# Side-chain replacements in a nanobody against an Arabidopsis RNA cyclase-like protein

The starting design was a 118-residue nanobody (VHH) that could not be placed with any certainty on its target, the probable RNA 3'-terminal phosphate cyclase-like protein of Arabidopsis thaliana. All structures and binding effects here were computed, and none was tested at the bench.

Target sequence: MVMMKKMKGSQSFRQRLLLSTLSSTPISIDEIRADETIPGLRPHEVNLLRLLEIVTDDAVVDINETGTRLKYKPGTIVGGKNLVHSCSLSRSIGYYLEPLLLLGLFGKKPLSIRLKGITNDPRDASVDTFRSTTLNIIKRFGVPAEDLELKIEARGVAPNGGGEVLLTVPNIKTLSAVHWVEEGMVKKIRGTTFSTRVTSDFEHSMRFAARGIFNNLLPDVHIFQDHRAGAQAGKSPGYGISLAAETTTGCFISADTTVSCERPDETGELDVEKKERSPAEDTGVEVASWLLQEIEKGGVVDSTHQGLLFLLCALSEQDVSKVRVGTLSPYAVETLRNIKEFLGVKFAIKPDPLTGTVILKCTGSGLINLSRKLS

Starting nanobody: EVQLVESGGGLVQPGRSLTLSCAASGFTFSSYAYGWYRQAPGKQRELVAAISGGSTLYADSVKGRFTISRDNAKNSIYLQMNSLRPEDTALYYCARGHKYLVTWFDYWGQGTQVTVSS

Predicted starting complex, target first:
Amino acid sequence: MVMMKKMKGSQSFRQRLLLSTLSSTPISIDEIRADETIPGLRPHEVNLLRLLEIVTDDAVVDINETGTRLKYKPGTIVGGKNLVHSCSLSRSIGYYLEPLLLLGLFGKKPLSIRLKGITNDPRDASVDTFRSTTLNIIKRFGVPAEDLELKIEARGVAPNGGGEVLLTVPNIKTLSAVHWVEEGMVKKIRGTTFSTRVTSDFEHSMRFAARGIFNNLLPDVHIFQDHRAGAQAGKSPGYGISLAAETTTGCFISADTTVSCERPDETGELDVEKKERSPAEDTGVEVASWLLQEIEKGGVVDSTHQGLLFLLCALSEQDVSKVRVGTLSPYAVETLRNIKEFLGVKFAIKPDPLTGTVILKCTGSGLINLSRKLS
Amino acid sequence: EVQLVESGGGLVQPGRSLTLSCAASGFTFSSYAYGWYRQAPGKQRELVAAISGGSTLYADSVKGRFTISRDNAKNSIYLQMNSLRPEDTALYYCARGHKYLVTWFDYWGQGTQVTVSS
């Protein structure tokens, strides 16, 4: 009596696998890039399936010869210690951290996993954003703060990576519903610049430019340098900046970017179109300006964290969660559709035209970690 | 027309109290955050206190002595200054700021002078 949910296309691949695993719903996905020059699953998508086989027991993965069809029967989420996974270099470690954070919460054992690859890349949230912002969002849903941690052991950028992080996620019984509608006001900005295999002068330039944007806005702005050398500098030259604003009500809003010379496309092949390197000053201004735009949009999370927020609300106990966000992104709308499809949770959406924000409410699915082992 | 009008400044002795007021007009009062700034001669303008909704912020130098408040019905912001010290002497400005970035103000008043001396 195994009913496979039938789906098509490559969209939402990461969320479909996450929700399939959390809801124990087998899925069959057809027509994965079937009409593209290079059809089928991308290297990072195959690598995500391998990661799921590491953190779960008894998962069944069946991919056809061209990679255009996947049948996935989710396993039981186990977690565990001393796990190691080498992430595909076609995407950053951040691609994998997002599902791992949620899966680890509902594992049989606490998760401790070492991820190797690219720590900073503009296509995914950076490991800095995960540490500064993403983990804090998760903690609001009743997750023990001291057991949820991300350590940056080495940095790596495209194309060759060489970065490494250690992720620790506690296993929990349930997530708490939240009432989170007040943004507060920004009281401080914190940031990190990094540089690998380039002069640390790039960090000075980015930091100076970003502070130039913030100098007349608030007094509490600190941007730290993280220049890495030797083995901790990874295998490719690059630099970047990550910024987070903290509000008086405990909201975190973030923006980041990374500059590198070459990176693999999603097929795993190097992008032959060489991008002109932006001056470090322009990079600092760009991220600072992006952070201010995210703050101006309102809401308790930035636009890139809307999907995670809704997933947490939908997975929480059977009580009402109420959250305020800025204008819904297309990805956030897609997330709401996937949540309804897999969890049966429907969000009530009420725009607030006076503020330009949106209130979302749901009753959580009440996911309970029945396999959780008491320590 | 957006207006912020400060009042209540004056000359006071050390250890005394003073209340500053700021009357706002020409815009929807509840849509913004507000702050009090001060500037002593030859020094940079500094944030003293800020309020947005129910949240408040204070400079370390005034914590425990100053209290910012607002009255939405009167479109007014107040700064209660207790235990005044000579170093509090400055021109005090009321400012309107972005709801989420109160220190990014787009309007401020002409200021009201506070002088603390024997």

Numbering runs sequentially along each chain, without an antibody scheme. Replacements were always in the binder, and each candidate was made from the parent, meaning the best design up to that point.

## p.Thr103Ser and p.Trp104Tyr

Both positions lay in CDR3, the third binding loop, and had no assignable target partners. The predicted change in binding was nil, leaving the candidate as poor as the parent. Trimming these side chains produced no reliable placement, and the starting design stayed.

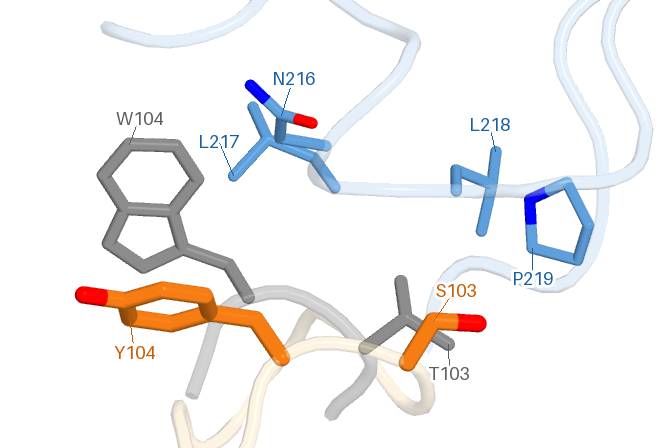
Binder p.Thr103Ser and p.Trp104Tyr, old side chains gray and new ones orange, with target Asn216, Leu217, Leu218 and Pro219 in blue. The close-ups each come from a single predicted structure, whose polar contacts are dashed; only those that persist from model to model count as bonds in the text.

## p.Leu101Ile and p.Trp104Tyr

The same tyrosine was paired with a beta-branched isomer of CDR3 Leu101, whose partners were also unknown. Compared with the parent, this was predicted to leave affinity equally poor. The placement remained uncertain, and neither replacement was kept.

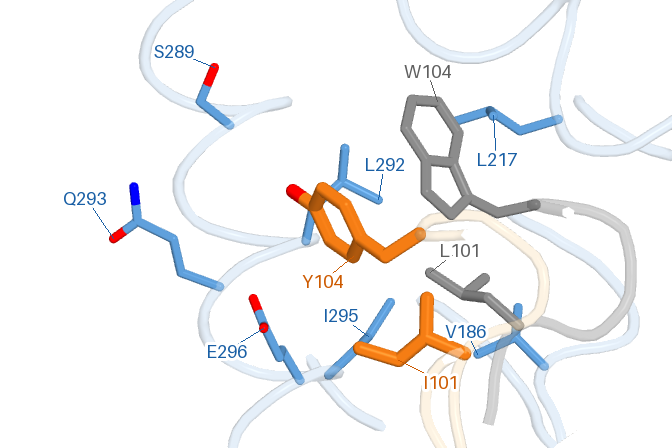
Binder p.Leu101Ile and p.Trp104Tyr with target Val186, Leu217, Leu292, Ile295 and Glu296.

## p.Leu101Trp and p.Trp104Tyr

Here binder Leu101 became tryptophan, again alongside Tyr104. Predicted binding was higher, and this became the parent. No dependable contacts emerged, but only position 101 distinguished it from the previous candidate, suggesting that a large aromatic surface helped there.

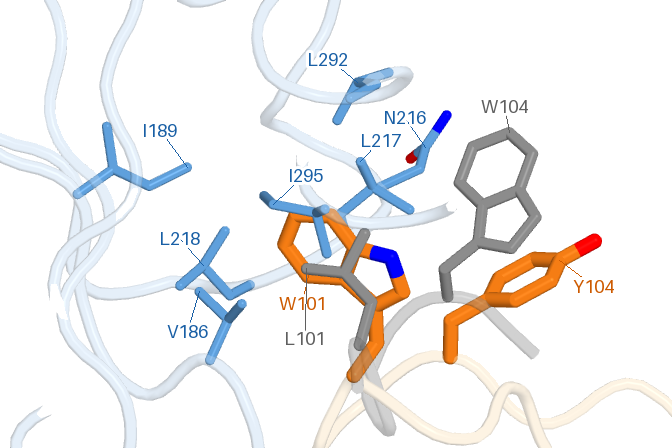
Binder p.Leu101Trp and p.Trp104Tyr with target Val186, Asn216, Leu217, Leu292 and Ile295.

## p.Trp101Leu and p.Thr103Pro

In the still unplaced CDR3, Trp101 reverted to leucine and Thr103 became proline. The modeled outcome was a less stable complex, so the parent stayed. Lost aromatic surface or proline's backbone restriction could have been responsible, with no reliable contacts to decide between them.

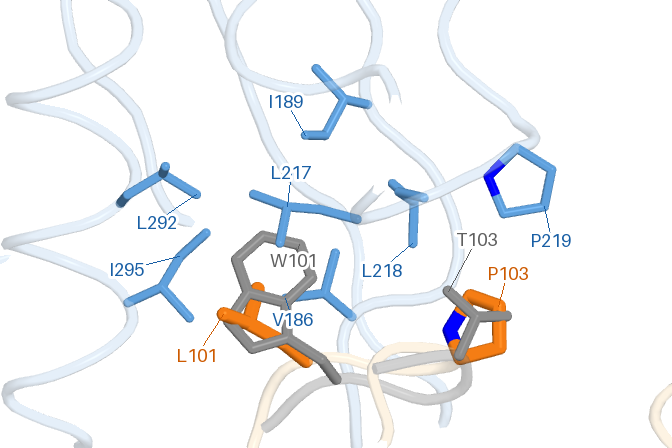
Binder p.Trp101Leu and p.Thr103Pro with target Val186, Leu217, Leu218 and Pro219.

## p.Trp101Phe

Binder Trp101 alone was exchanged for a smaller aromatic residue. The prediction classed this as affinity-lowering, and tryptophan stayed. The larger ring apparently suited this background, although neither design was placed well enough to show why.

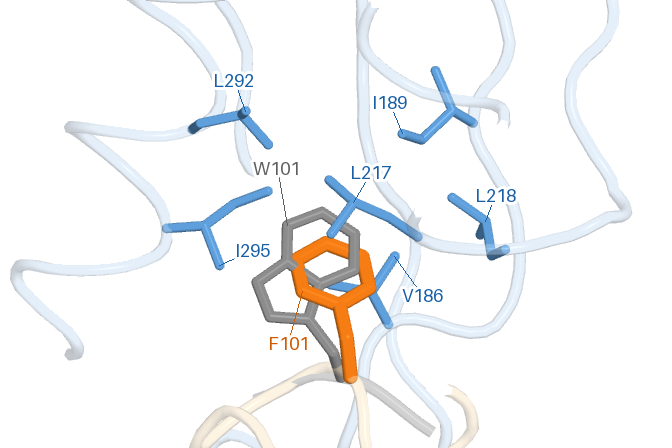
Binder p.Trp101Phe with target Val186, Ile189, Leu217, Leu218, Leu292 and Ile295.

## p.Tyr100Arg and p.Trp101Leu

Adjacent CDR3 aromatics, neither with established partners, became arginine and leucine. With these replacements, predicted affinity slipped, and the pair was dropped. The binding mode stayed unresolved, and the arginine's effect could not be separated from the loss of tryptophan.

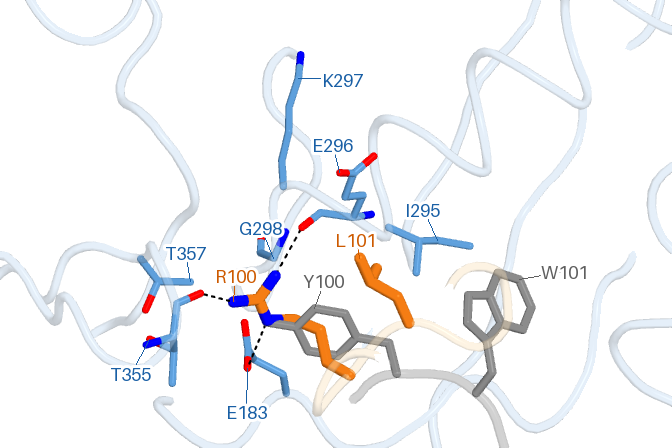
Binder p.Tyr100Arg and p.Trp101Leu with target Glu183, Ile295, Glu296 and Gly298.

## p.Ser31Tyr and p.Trp101Leu

Ser31 in CDR1, also without known partners, became tyrosine while position 101 returned to leucine. The computed change in binding was a decrease, so the parent held. No settled placement appeared, and a ring in CDR1 seemingly did not compensate for the one removed from CDR3.

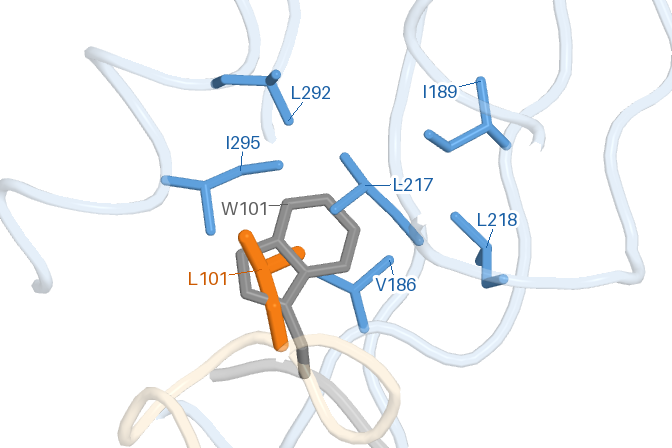
Binder p.Trp101Leu with target Val186, Leu217, Leu292 and Ile295.

## p.Ser55Thr, p.His98Arg and p.Trp101Phe

This candidate changed Ser55 in CDR2 together with His98 and Trp101 in CDR3, all lacking defined contacts. It was predicted to enhance affinity over the parent, and all three replacements were carried forward.

The nanobody now had a credible position. Its Phe101 rested against a hydrophobic patch of target Val186, Leu217, Leu292 and Ile295. Binder Arg98 lay against target Leu217 and formed a salt bridge with target Glu296. Binder Thr55 touched target Gly184 and Met185, hydrogen bonding to the glycine's backbone.

Since phenylalanine alone had fared worse, the gain probably depended on one or both accompanying replacements. The salt bridge was a plausible contributor, because arginine reaches farther than histidine and is more reliably charged.

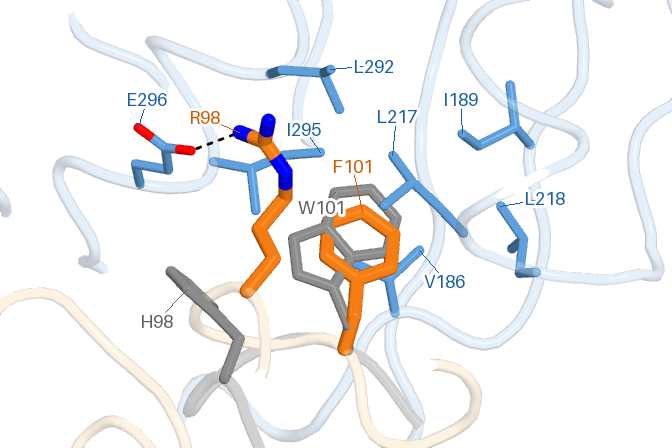
Binder p.Trp101Phe and p.His98Arg with target Val186, Leu217, Leu292, Ile295 and Glu296.

## p.Gly53Gln and p.Arg98Met

CDR2 Gly53 had only grazed target Thr355, while binder Arg98 engaged target Leu217 and Glu296. Replacing them destabilized the modeled complex, and the parent stayed.

Binder Gln53 made no closer contact, and Met98 kept target Leu217 but lost the salt bridge. Binder Ser30 and Lys99 gained hydrogen bonds to the target backbone, while binder Thr55 and Asn72 lost contacts. The missing charge seemed the likeliest cause, though it was not isolated.

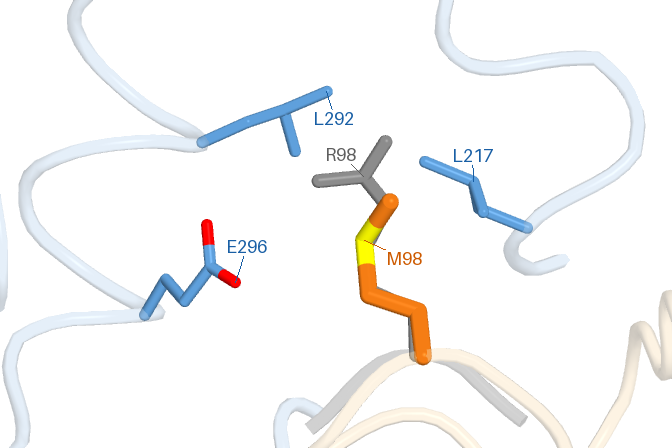
Binder p.Arg98Met with target Leu217, Leu292 and Glu296.

## p.Gly53Thr and p.Tyr104Asn

Binder Gly53, at the edge of target Thr355, was replaced along with binder Tyr104, which lay across target Asn216, Leu217 and Leu218. Predicted binding was about steady, and the parent was retained.

Binder Thr53 now packed against target Thr355. Binder Asn104 gave up target Leu218 but hydrogen bonded to the backbone of target Asn216, and framework Asn72 lost target Leu354. The gains and losses may have canceled.

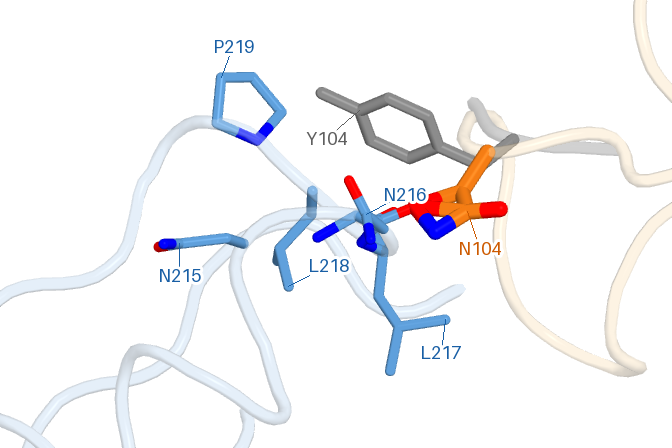
Binder p.Tyr104Asn with target Asn215 through Pro219.

## p.Gly54Asp and p.Thr55Ser

In CDR2, Gly54 had brushed target Thr355, and Thr55 had contacted target Gly184 and Met185. The candidate was computed to be affinity-enhancing and became the parent.

Binder Asp54 formed a salt bridge with target Arg324, although it also approached the like-charged target Asp352. Binder Ser55 kept the hydrogen bond to the target backbone, which needed no methyl group. New packing joined binder Ala50, Arg98 and Tyr104 to target Met185, Leu292 and Asn215, respectively, so the benefit may have been spread across the interface.

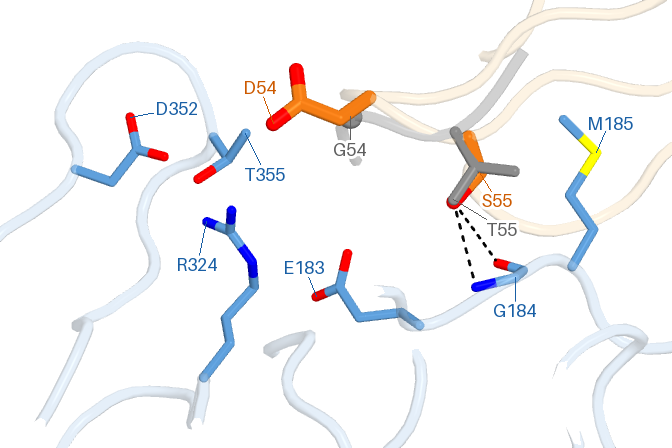
Binder p.Thr55Ser and p.Gly54Asp with target Gly184, Met185, Arg324 and Asp352.

## p.Ala33Ser, p.Asp54Gly and p.Leu57Ile

CDR1 Ala33 had no lasting target contact, CDR2 Asp54 paired with target Arg324, and CDR2 Leu57 touched target Met185. With all three replaced, predicted affinity climbed, giving a new parent.

Binder Ser33 and Gly54 made no consistent contacts, and Ile57 stayed on target Met185. Binder Thr103 traded a hydrogen bond to the backbone of target Leu217 for packing against target Leu218. The salt bridge at position 54 was evidently dispensable, perhaps because repulsion from target Asp352 had offset it.

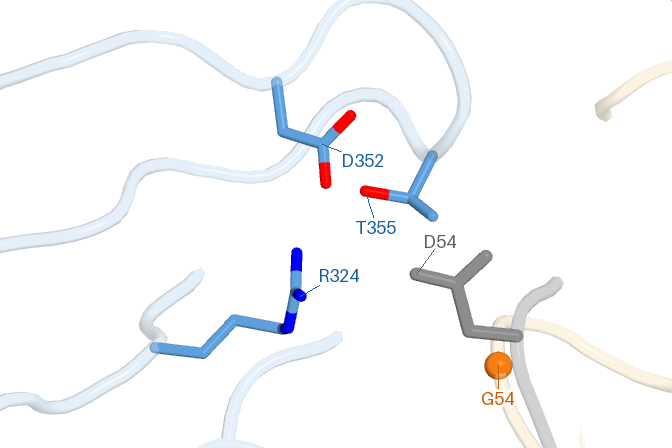
Binder p.Asp54Gly with target Arg324, Asp352 and Thr355.

## p.Phe101Met

Binder Phe101 by now sat among target Val186, Leu217, Leu218, Leu292 and Ile295. Its replacement with methionine gave a decrease in predicted binding, so phenylalanine stayed.

Methionine reached most of the patch but missed target Leu292, and new hydrogen bonds from binder Thr103 and Tyr104 to the backbone of target Leu217 did not compensate. A broad, rigid ring probably filled this site better than a flexible chain.

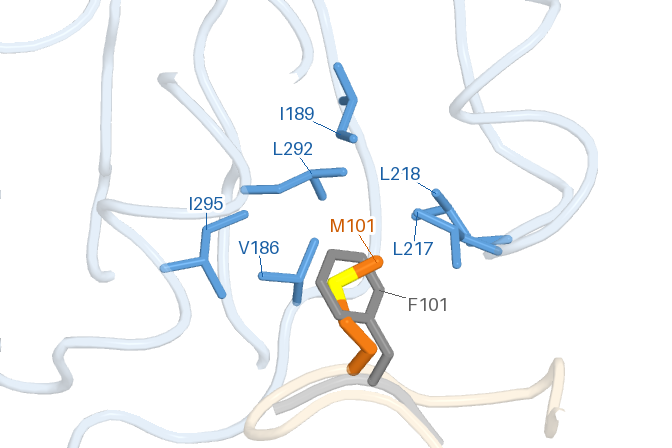
Binder p.Phe101Met with target Val186, Leu217, Leu218, Leu292 and Ile295.

## p.Ser33Ala and p.Ser55Ala

Both binder serines lost their hydroxyls. Ser33 had no regular partner, whereas Ser55 hydrogen bonded to the backbone of target Gly184. Relative to the parent, the pair was predicted to reduce affinity and was discarded.

Binder Ala55 still touched target Gly184 and Met185 but lacked the hydrogen bond, the most likely source of the loss. Binder Tyr104 also came away from target Pro219.

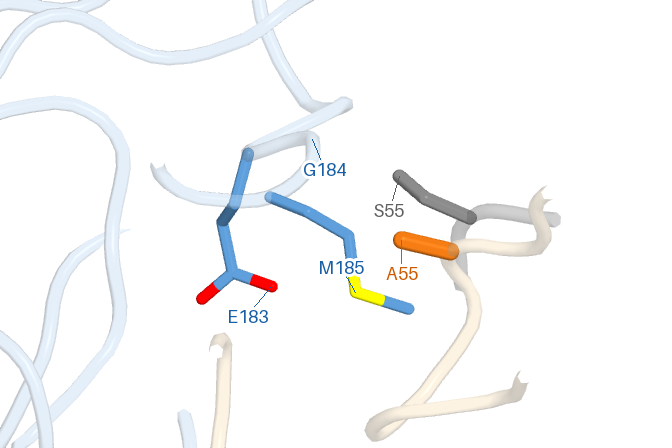
Binder p.Ser55Ala with target Glu183, Gly184 and Met185.

## p.Ser33Ala, p.Thr103Asp and p.Phe105Met

Of these binder residues, only Thr103 consistently touched the target, at Leu218 and Pro219. Modeled binding was higher, and all three replacements entered the parent.

Binder Asp103 kept the same partners, Ala33 and CDR3 Met105 had none, and Ser55 lost its packing against target Met185. These contacts did not explain the gain. However, Ala33 appearing in an improved design strengthened the case that position 55 had caused the previous loss.

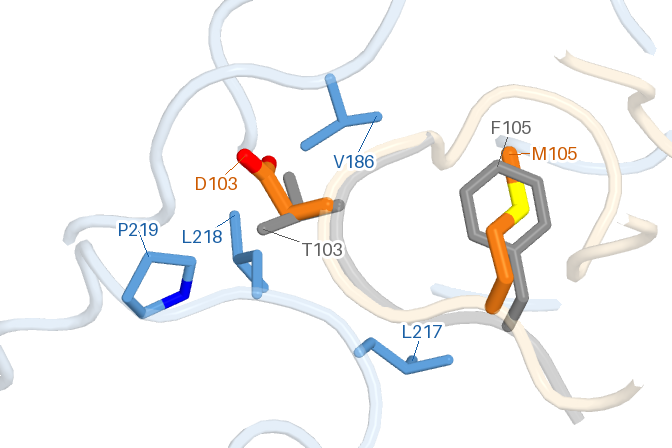
Binder p.Thr103Asp and p.Phe105Met with target Val186, Leu217, Leu218 and Pro219.

## p.Tyr34Met and p.Tyr107Val

Neither Tyr34 in CDR1 nor Tyr107 in CDR3 had a persistent target contact. Replacing them left the modeled complex about as stable as before, and the parent stayed. The new side chains did not engage the target either, consistent with the neutral result.

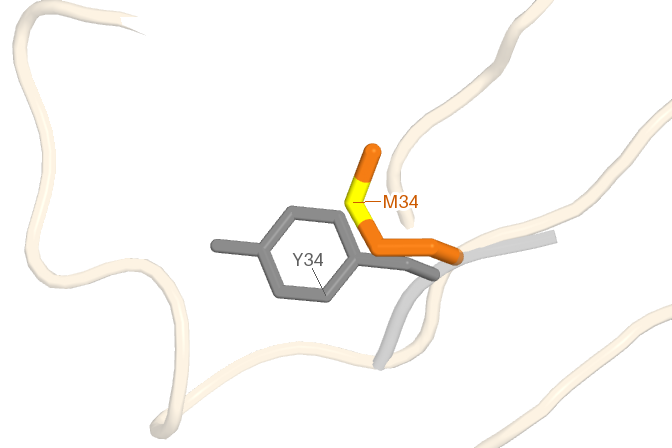
Binder p.Tyr34Met, with no target residue near enough to draw.

## p.Ile57Val, p.Asp103Thr and p.Tyr107Val

Binder Ile57 had rested on target Met185 and binder Asp103 on target Leu218 and Pro219, while Tyr107 had no target partner. The prediction marked this candidate as slightly affinity-lowering, and it was not kept.

Binder Val57 retained target Met185. Binder Thr103 kept target Pro219 and hydrogen bonded to the backbone of target Leu217, but lost target Leu218. Slightly poorer packing may have outweighed that bond and new contacts from binder Asn72 and Lys99.

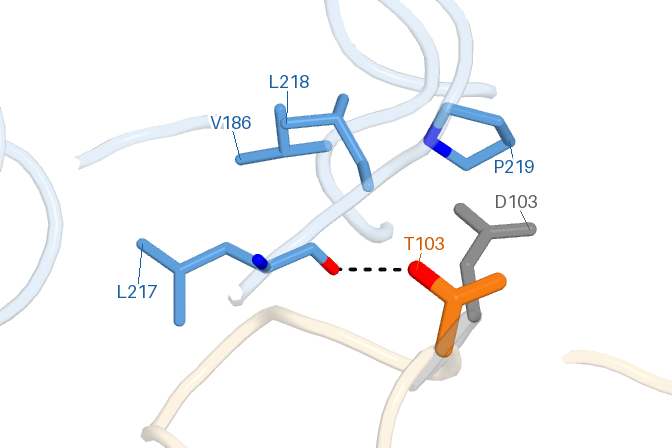
Binder p.Asp103Thr with target Val186, Leu217, Leu218 and Pro219.

## p.Ser30Asn, p.Tyr104Trp and p.Tyr107Val

Binder Tyr104 had covered target Asn215 through Pro219, while CDR1 Ser30 and CDR3 Tyr107 lacked stable contacts. With these replacements, expected affinity slipped, and the parent held.

Binder Trp104 touched only target Asn216 and Leu217, and binder Asn30 just skimmed target Leu354. Binder Ile57, Arg98 and Phe101 each lost some packing, although Ala50 gained some. The bulkier ring may have disturbed the fit, but it was not tried alone.

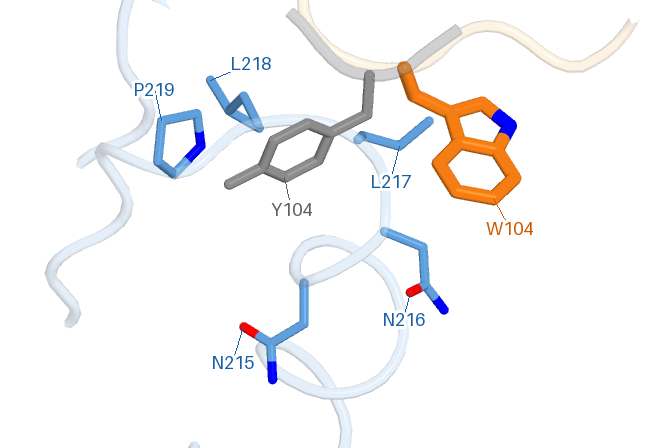
Binder p.Tyr104Trp with target Asn215 through Pro219.

## p.Tyr34Leu

Binder Tyr34, still without a regular target partner, was changed alone to leucine. The predicted change in binding was an increase, and the replacement was kept.

Leucine made no lasting target contact either, so the interface offered no direct explanation. It may have supported the binding loops through internal packing in a way that tyrosine and methionine did not.

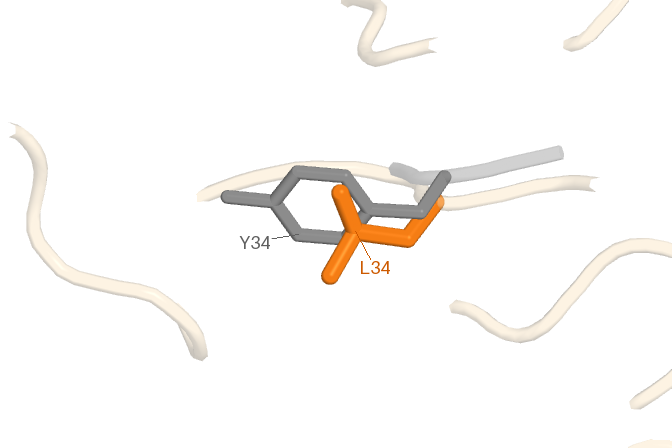
Binder p.Tyr34Leu, with no target residue near enough to draw.

## The resulting design and what the target favors

The p.Tyr34Leu candidate was the best overall, with a confidently modeled interface and far better predicted binding than the start. It carried p.Tyr34Leu, p.Leu57Ile, p.His98Arg, p.Leu101Phe, p.Thr103Asp, p.Trp104Tyr and p.Phe105Met.

Final nanobody: EVQLVESGGGLVQPGRSLTLSCAASGFTFSSYALGWYRQAPGKQRELVAAISGGSTIYADSVKGRFTISRDNAKNSIYLQMNSLRPEDTALYYCARGRKYFVDYMDYWGQGTQVTVSS

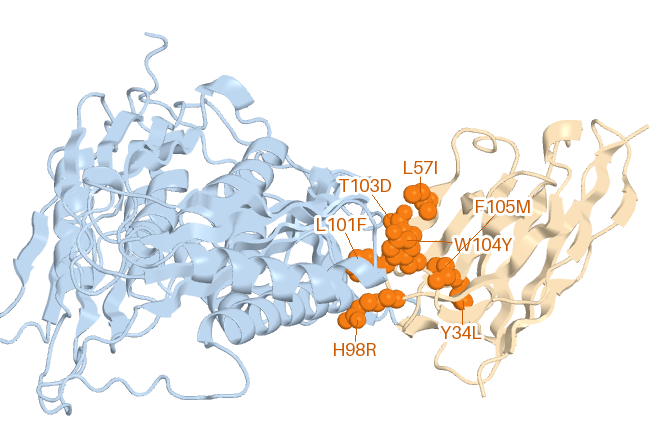
The whole final complex, target pale blue and binder pale orange, with side chains that differ from the start as orange spheres.

The predictions favored an interface centered on CDR3, with an aromatic residue at binder position 101 against target Val186, Leu217, Leu218, Leu292 and Ile295. Phenylalanine beat methionine there, while tryptophan led early and was not retried once the placement settled. They also favored a long, positive side chain at binder position 98, where arginine packed against target Leu217 and Leu292 and paired with target Glu296. Binder Asp103 and Tyr104 covered target Asn215 through Pro219. The original binder Tyr100 hydrogen bonded to target Glu183 and, backbone to backbone, to target Val186.

In CDR2, the models favored a small hydroxyl-bearing residue at position 55, which finally hydrogen bonded to target Glu183 and Gly184. Hydrophobic binder Ile57 met target Met185 and Thr248, with binder Ser52 and Val102 also packing around that methionine. Away from the interface, leucine was preferred at binder position 34.

The predictions argued against a nonaromatic residue at binder position 101. Less directly, because other replacements came along, they also disfavored removing the charge at 98, removing the hydroxyl at 55, or enlarging 104 to tryptophan. Extra polar contacts were no guarantee of better predicted binding when that central packing or charge pairing was lost.